Side chains at the interface of a ParE minibinder

A tyrosine stands out from a helix near the start of the bacterial plasmid stabilization system protein ParE, and the 72-residue minibinder studied here gathers aromatic and long side chains around its ring.

The ParE target has this sequence: MFDVEIHPAVYAELEHSRAWYEEHAGTLGIEFLDEVNKAIETVRESPLMWPFRDKGRDIRRYLVHRFPYAVIYRVEGQTIRVIAVMHLRRHPDYWRGRIEYRTGRFYEPGCS

The starting binder has this sequence: DIGEFTIEETAHKIKFLKFIIYVNKKYMKRAKKNGDKKRFKLYKRSVKRNKRELKQAKKDLKELKAEDAARQ

Backbone model:
Amino acid sequence: MFDVEIHPAVYAELEHSRAWYEEHAGTLGIEFLDEVNKAIETVRESPLMWPFRDKGRDIRRYLVHRFPYAVIYRVEGQTIRVIAVMHLRRHPDYWRGRIEYRTGRFYEPGCS
Amino acid sequence: DIGEFTIEETAHKIKFLKFIIYVNKKYMKRAKKNGDKKRFKLYKRSVKRNKRELKQAKKDLKELKAEDAARQ
Repeated sequence: MFDVEIHPAVYAELEHSRAWYEEHAGTLGIEFLDEVNKAIETVRESPLMWPFRDKGRDIRRYLVHRFPYAVIYRVEGQTIRVIAVMHLRRHPDYWRGRIEYRTGRFYEPGCS
Repeated sequence: DIGEFTIEETAHKIKFLKFIIYVNKKYMKRAKKNGDKKRFKLYKRSVKRNKRELKQAKKDLKELKAEDAARQ
């Protein structure tokens, strides 16, 4: 079974989207997070089944059910790196700086 | 080297995990009431995993705050 590692920036994105949906309709924020969680589990179970977003970099895309979002991810050995949970109307390349996120890089506080 | 979450990012992770645990517990109870064994097992497994991750994230946040305080 694959391990899932989620890029740190994704958690802030999810909270922003949750809050937006919650302000617009009562339980919609929770429903959004539930559909994202289900999408990540589907990718974990069958990570190689979904279309490439950028084949040259092995970036794949899985559409989140009910909501206009996609899980952007790459398979690296037995690890799935979730790079973004991207709103489909957002600039499609905003997450590209995250592709090379690896050990040794910090957002903050920086350390070698 | 390590990875590499900030204090703010770790706080967002904790918030996300708390919401996911709440949602999965709600659906787990609903699945049990409806006799849906497949969904019950799915949500039960997810809750167990999310609680483990939440415990680790809380520990990580404490360590990050201690490191930040030591740099003052």

Every structure and binding outcome below is computed, not measured.

That tyrosine is the target's Y11. The starting binder meets it with F5, in an N-terminal loop, and with H12, K13 and F16, on helix 1. Helix 1 continues past the target's L33 and D34, while binder helix 2 reaches the target's E41 and R44. Each trial makes one mutation in the working design, meaning the best binder so far, and is judged against it.

Trial 1. Here K13->M lowers predicted binding. The lysine, on binder helix 1, lies against the target's Y11, whereas the methionine variant cannot be placed reliably on the target. Methionine is similarly long and flexible but uncharged, so the charge may matter, though there are no new contacts to check this against. The starting binder remains the working design.

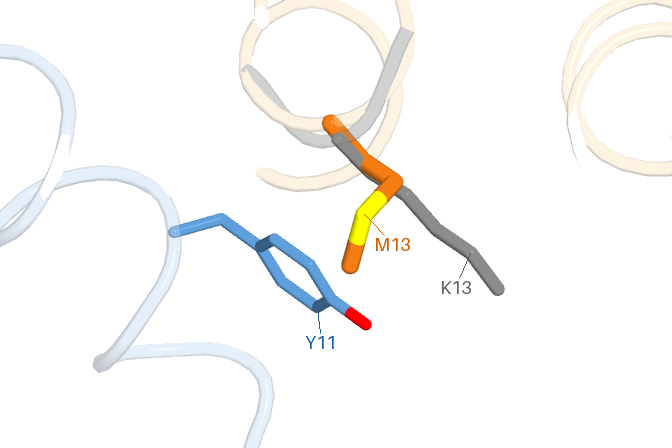
K13->M is overlaid on the earlier pose beside target Y11, with the old side chain gray, the new one orange and the target residue blue. Dashes in these pictures mark polar contacts in a single prediction; the description keeps to bonds found in a majority of the models.

Trial 2. For I2->W, the direction of predicted binding is steeply upward. The isoleucine, in the binder's N-terminal loop, has no lasting contact with ParE. Tryptophan hydrogen-bonds to the backbone of target E5 and nestles among target E5, I6, H7, P8, R81, I83, R98 and R102. Its broad ring probably covers a surface that isoleucine leaves unused. The whole binder also shifts: its Y27 and S46 gain hydrogen bonds to target D34 and E41, respectively, and its L42 meets target E45, while its E4 leaves target F106 and its V23 leaves target I30. W2 is carried forward.

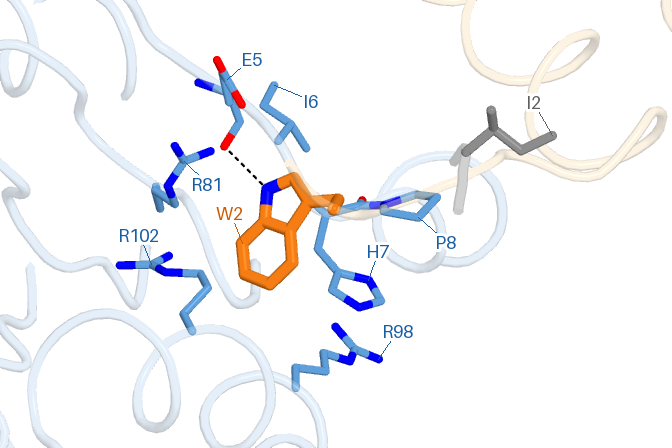
I2->W is shown with the old binder laid onto the new pose, among target E5, I6, H7, P8, R81, R98 and R102.

Trial 3. Put simply, E9->Y is predicted to make the binder stick far less tightly. The glutamate, early in binder helix 1, rests on the target's P8; with tyrosine, the model finds no dependable arrangement of the complex. A bulky ring may fit poorly beside the proline, or the lost charge may matter. E9 stays.

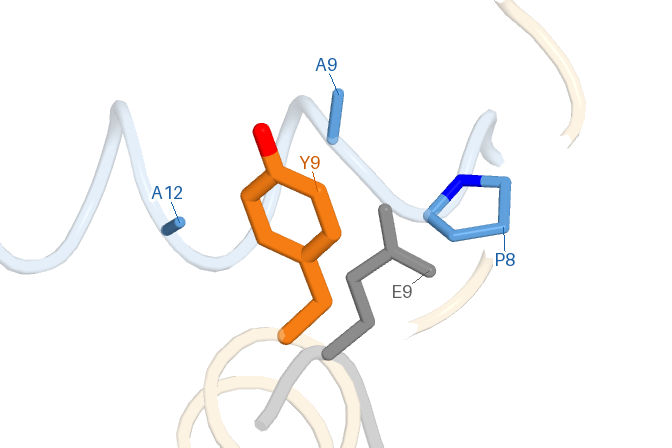
E9->Y is shown with target P8, A9 and A12.

Trial 4. Here K13->I sharply lowers predicted binding. The lysine's contact with target Y11 gives way to a complex whose geometry is uncertain. Lysine can lay its methylene chain along an aromatic ring while keeping a charged tip in water, and neither isoleucine nor methionine offers that combination, which may explain both results. The working design keeps K13.

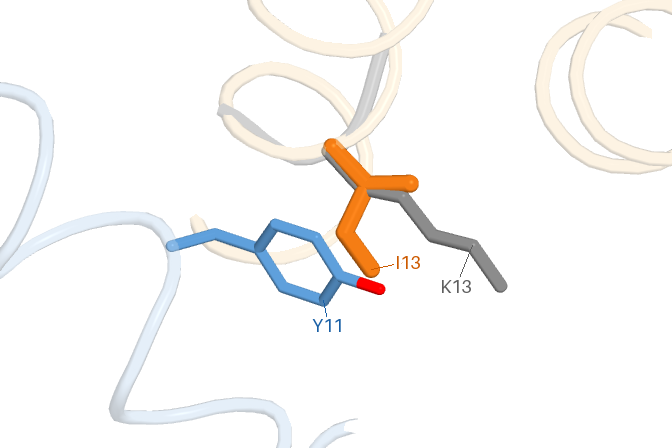
K13->I is overlaid on the earlier pose next to target Y11.

Trial 5. For R49->F, computed binding heads steeply downward. The arginine, on binder helix 2, forms a salt bridge with target E41 and lies against target R44 despite their like charges. Phenylalanine only grazes target V4. Elsewhere, binder W2 loses its hydrogen bond to target E5, and binder L42 parts from target E45. The salt bridge seems to be worth more than any relief from repulsion, and R49 is retained.

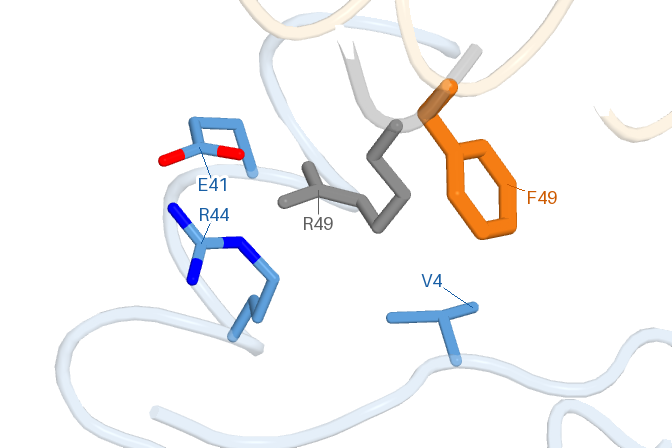
R49->F is shown with target V4, E41 and R44.

Trial 6. Put simply, W2->K is expected to loosen the binder's hold greatly. The tryptophan's hydrogen bond and its packing around the target's E5 to P8 stretch and I83 all vanish, and lysine finds no stable partner. A new contact between binder R45 and target M1 does not compensate. Since isoleucine also fails to engage from this loop position, a large flat ring appears to be what suits it. W2 stays.

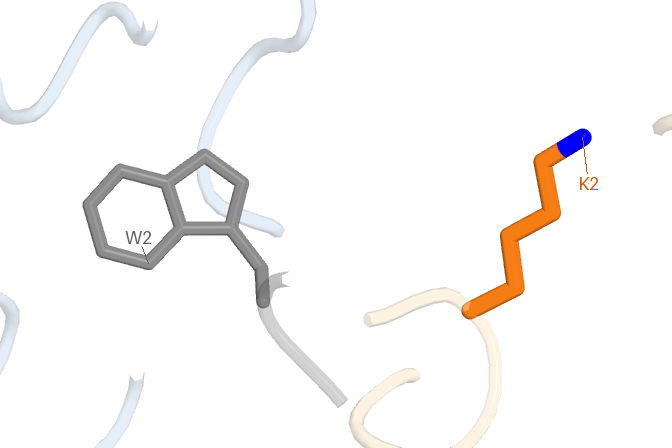
W2->K is shown with the old binder laid onto the new pose and no target residue near enough to draw.

Trial 7. Here Y27->L lowers modelled binding by a wide margin. The tyrosine, far along binder helix 1, leans on target D34 and hydrogen-bonds to it, while the leucine variant has no trustworthy docked position. A purely hydrocarbon side chain has nothing to donate to a carboxylate, which is a plausible reason. The mutation is dropped.

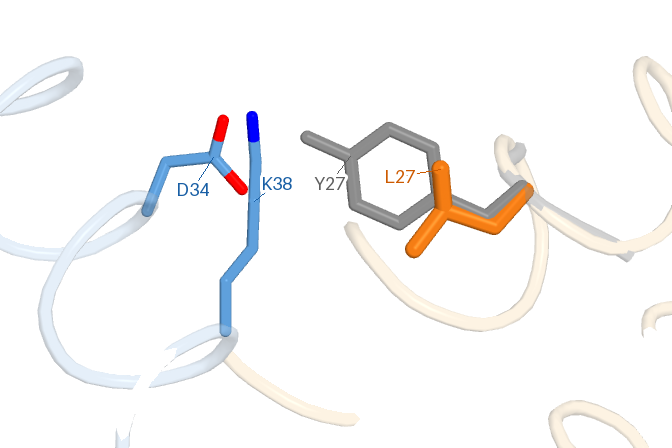
Y27->L is overlaid on the earlier pose near target D34 and K38.

Trial 8. For F5->V, the predicted direction is strongly downward. From the binder's loop, phenylalanine spans target P8 and Y11, but the shorter valine reaches only P8. Binder D1 gains a backbone hydrogen bond to target R81, yet binder W2 loses its bond to target E5 and binder L42 leaves target E45. The ring probably helps seat the loop as well as covering Y11, and it remains in the working design.

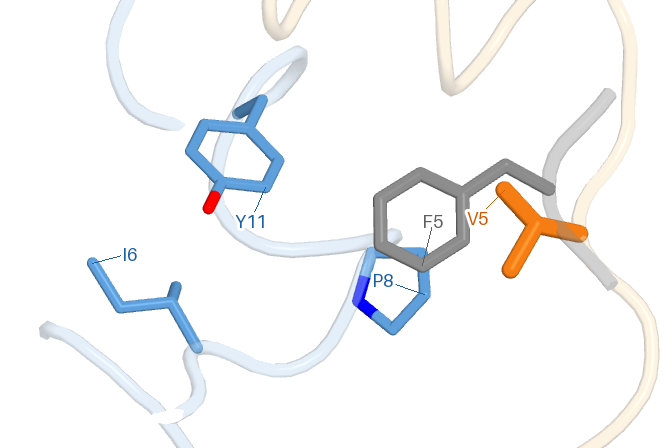
F5->V is shown with target I6, P8 and Y11.

Trial 9. Put simply, S46->K is predicted to make the binder stick more tightly. Serine, on binder helix 2, hydrogen-bonds to target E41; lysine lies along that glutamate and forms a salt bridge with it. Binder Y27 also gains a hydrogen bond to target K38, although binder N24 loses one to target N37 and binder L42 loses touch with target E45. Pairing opposite charges likely outweighs those losses. K46 joins W2 in the working design.

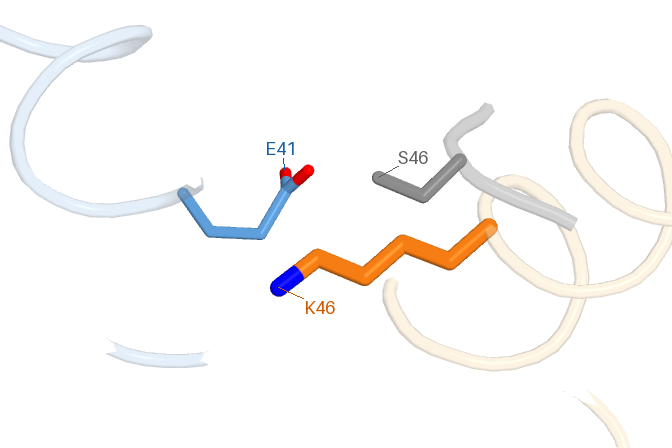
S46->K is shown beside target E41.

Trial 10. Here E9->M greatly lowers computed binding. Glutamate's contact with target P8 is replaced by a binding mode too uncertain to interpret. Methionine is flexible and close to glutamate in size, so bulk alone is unlikely to explain the trouble at this position. E9 is kept.

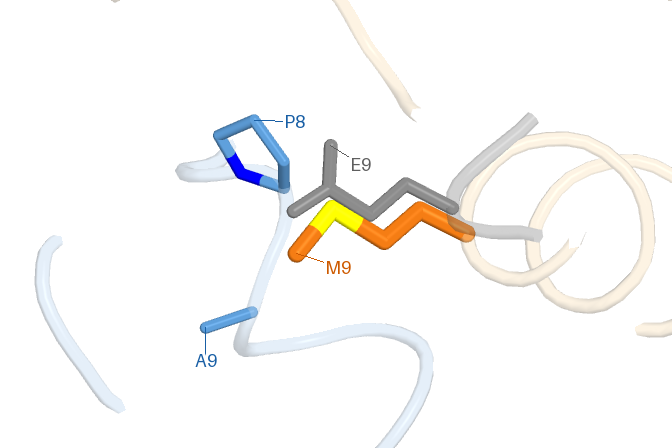
E9->M is shown with target P8 and A9.

Trial 11. For E9->I, predicted binding moves far downward. Again the glutamate on target P8 is removed, and again the model cannot settle where the binder sits. Aromatic, flexible and branched replacements all fare badly, and all lack the carboxylate. That suggests a role for the charge, though contact with a proline does not explain it. The working design is unchanged.

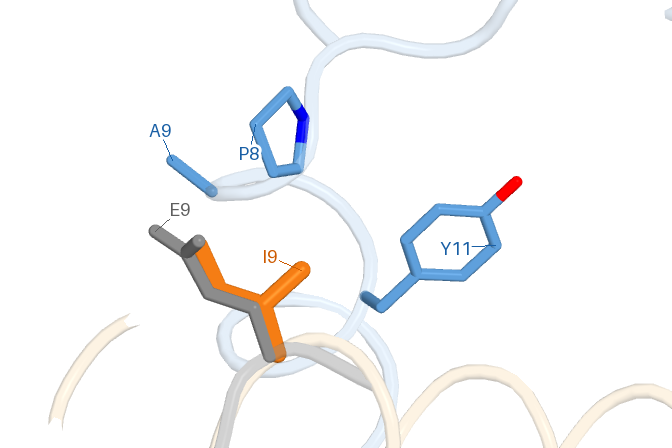
E9->I is overlaid on the earlier pose with target P8, A9 and Y11.

Trial 12. Put simply, F19->T tightens the binder's predicted hold. In the middle of binder helix 1, phenylalanine touches target I30 and L33, and threonine touches the same residues. The visible difference is next door, where binder I20 gains contact with target L33. A smaller side chain may let the helix settle more snugly against this hydrophobic patch. T19 is carried forward with W2 and K46.

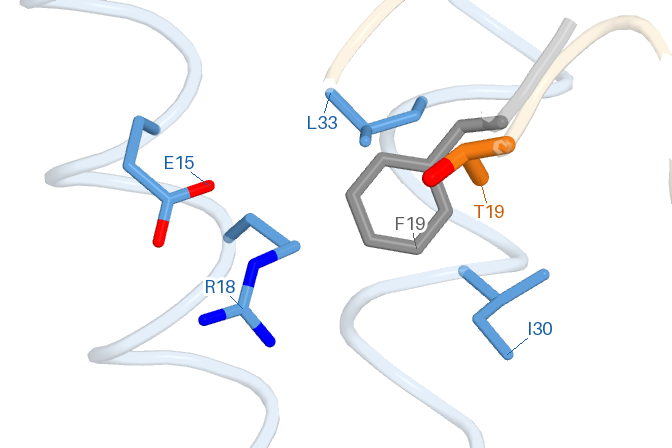
F19->T is shown with target E15, R18, I30 and L33.

Trial 13. Here F16->I lowers predicted binding. The phenylalanine, on binder helix 1, sits among target Y11, L14 and L33. Isoleucine keeps these neighbours and adds target E15, but the salt bridge from binder K46 to target E41 disappears. Touching more residues need not mean fitting better: the ring may fill this space in a way that keeps helix 2 aligned too. F16 stays.

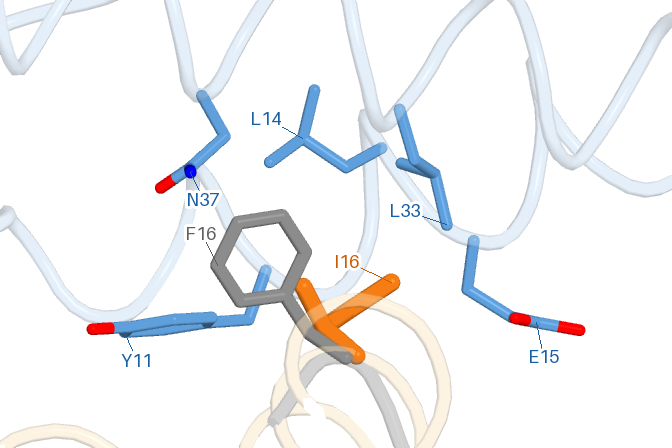
F16->I is shown with target Y11, L14, E15, L33 and N37.

Trial 14. For F16->V, the direction of modelled binding is downward. Valine still meets target Y11 and L14 but falls short of L33, and binder K46 again loses its salt bridge to target E41. Both branched replacements are hydrophobic, so the position seems to need the size or shape of the ring as well. The phenylalanine is retained.

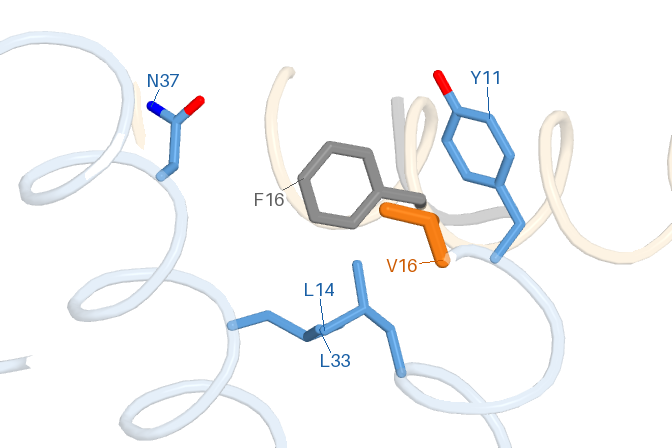
F16->V is shown with target Y11, L14, L33 and N37.

Trial 15. Put simply, D1->F is predicted to leave the binder sticking about as before. Aspartate, at the tip of the binder's loop, makes a backbone hydrogen bond to target E5, whereas phenylalanine lies against target R81, I99, E100 and Y101. Meanwhile binder W2 moves its hydrogen bond from the backbone of target E5 to that of R98 and loses contact with target I83. The gains and losses appear to cancel, and the mutation is not adopted.

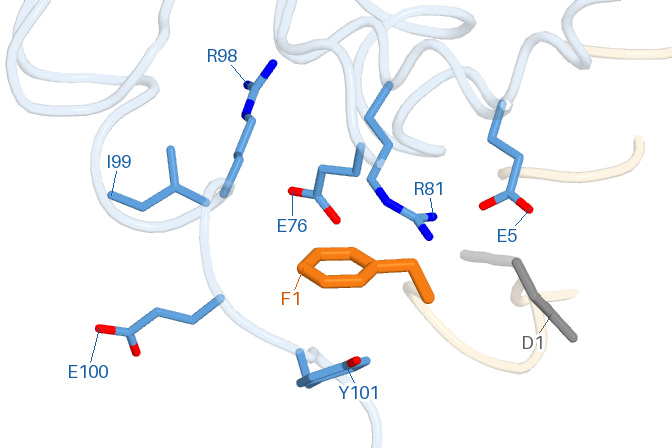
D1->F is shown with target E5, E76, R81, R98, I99, E100 and Y101.

Trial 16. Here K13->I, now in a working design that includes K46 and T19, again sharply lowers predicted binding. This time isoleucine is seen touching target Y11, as lysine does, but binder W2 loses both its hydrogen bond to target E5 and its contact with target I83. Merely touching the tyrosine is apparently not enough, and the lysine may help maintain the orientation that seats the tryptophan. K13 stays.

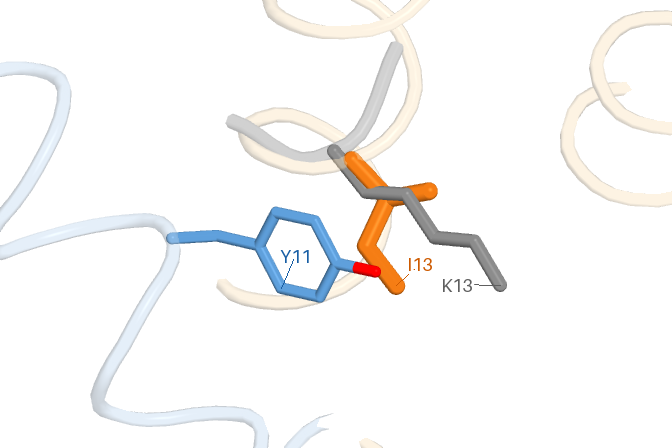
K13->I is shown beside target Y11.

Trial 17. For I20->Y, computed binding turns steeply downward. Isoleucine, on binder helix 1, rests against target L33 and N37. Tyrosine keeps both contacts and adds hydrogen bonding to the target backbone there. However, binder H12 separates from target E15, and binder Y27 loses its packing and hydrogen bond with target K38. The larger ring may prop the helix away, costing contacts on either side. I20 is kept.

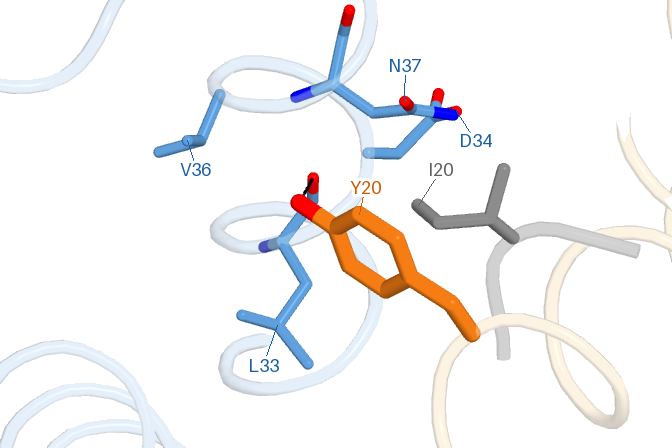
I20->Y is shown with target L33, D34, V36 and N37.

Trial 18. Put simply, Y27->K leaves the expected grip about the same. Tyrosine touches and hydrogen-bonds to both target D34 and K38. Lysine instead forms a salt bridge with D34, while bringing its positive charge close to K38. Binder W2 also swaps its hydrogen bond from the backbone of target E5 to that of R98. Set beside the leucine result, this suggests that a polar partner for D34 matters more than the ring. The working design retains Y27.

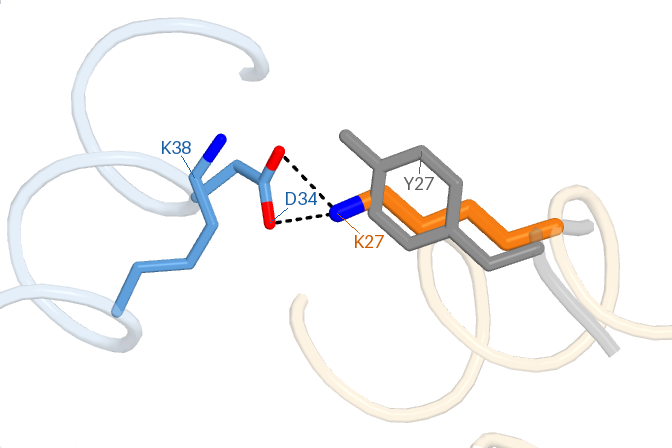
Y27->K is shown with target D34 and K38.

Trial 19. Here I20->M lowers predicted binding. Methionine touches target L33 and N37 just as isoleucine does, so the local contacts do not explain the drop, but binder K46 loses its salt bridge to target E41. As with tyrosine, a longer side chain here may disturb the fit farther away. I20 stays.

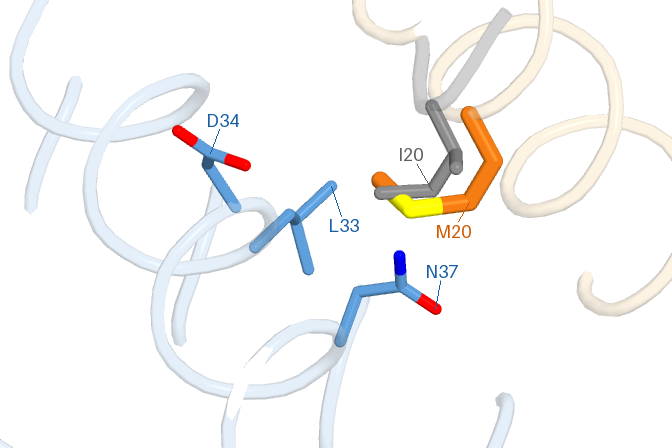
I20->M is shown with target L33, D34 and N37.

The best design overall is the one from trial 12, which combines I2->W, S46->K and F19->T. It is predicted to bind far better than the starting binder, and its interface is modelled with confidence.

Its sequence is: DWGEFTIEETAHKIKFLKTIIYVNKKYMKRAKKNGDKKRFKLYKRKVKRNKRELKQAKKDLKELKAEDAARQ

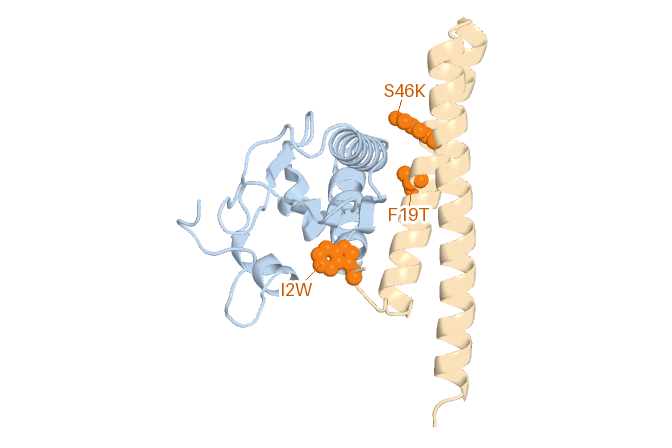
The final complex is shown with ParE pale blue, the binder pale orange and the side chains from I2->W, F19->T and S46->K as orange spheres.

Against ParE, the predictions favor a binder anchored by aromatic rings. A tryptophan at binder position 2 covers the target's E5 to P8 stretch together with R81 and I83, a phenylalanine at 5 spans target P8 and Y11, and another at 16 fits among target Y11, L14 and L33. Farther along helix 1 they favor compact side chains against target L33, with threonine at binder position 19 and isoleucine at 20.

Around these, the predictions favor polar partners for the target's acidic residues: tyrosine or lysine at binder position 27 for D34, and lysine at 46 with arginine at 49 for E41. They also favor keeping the binder's E9 and K13, even though neither shows a salt bridge to the target. The changes to avoid are replacing the rings at binder positions 2, 5 and 16 with non-aromatic side chains, putting hydrophobic residues at 9, 13, 27 or 49, and lengthening the side chain at 20.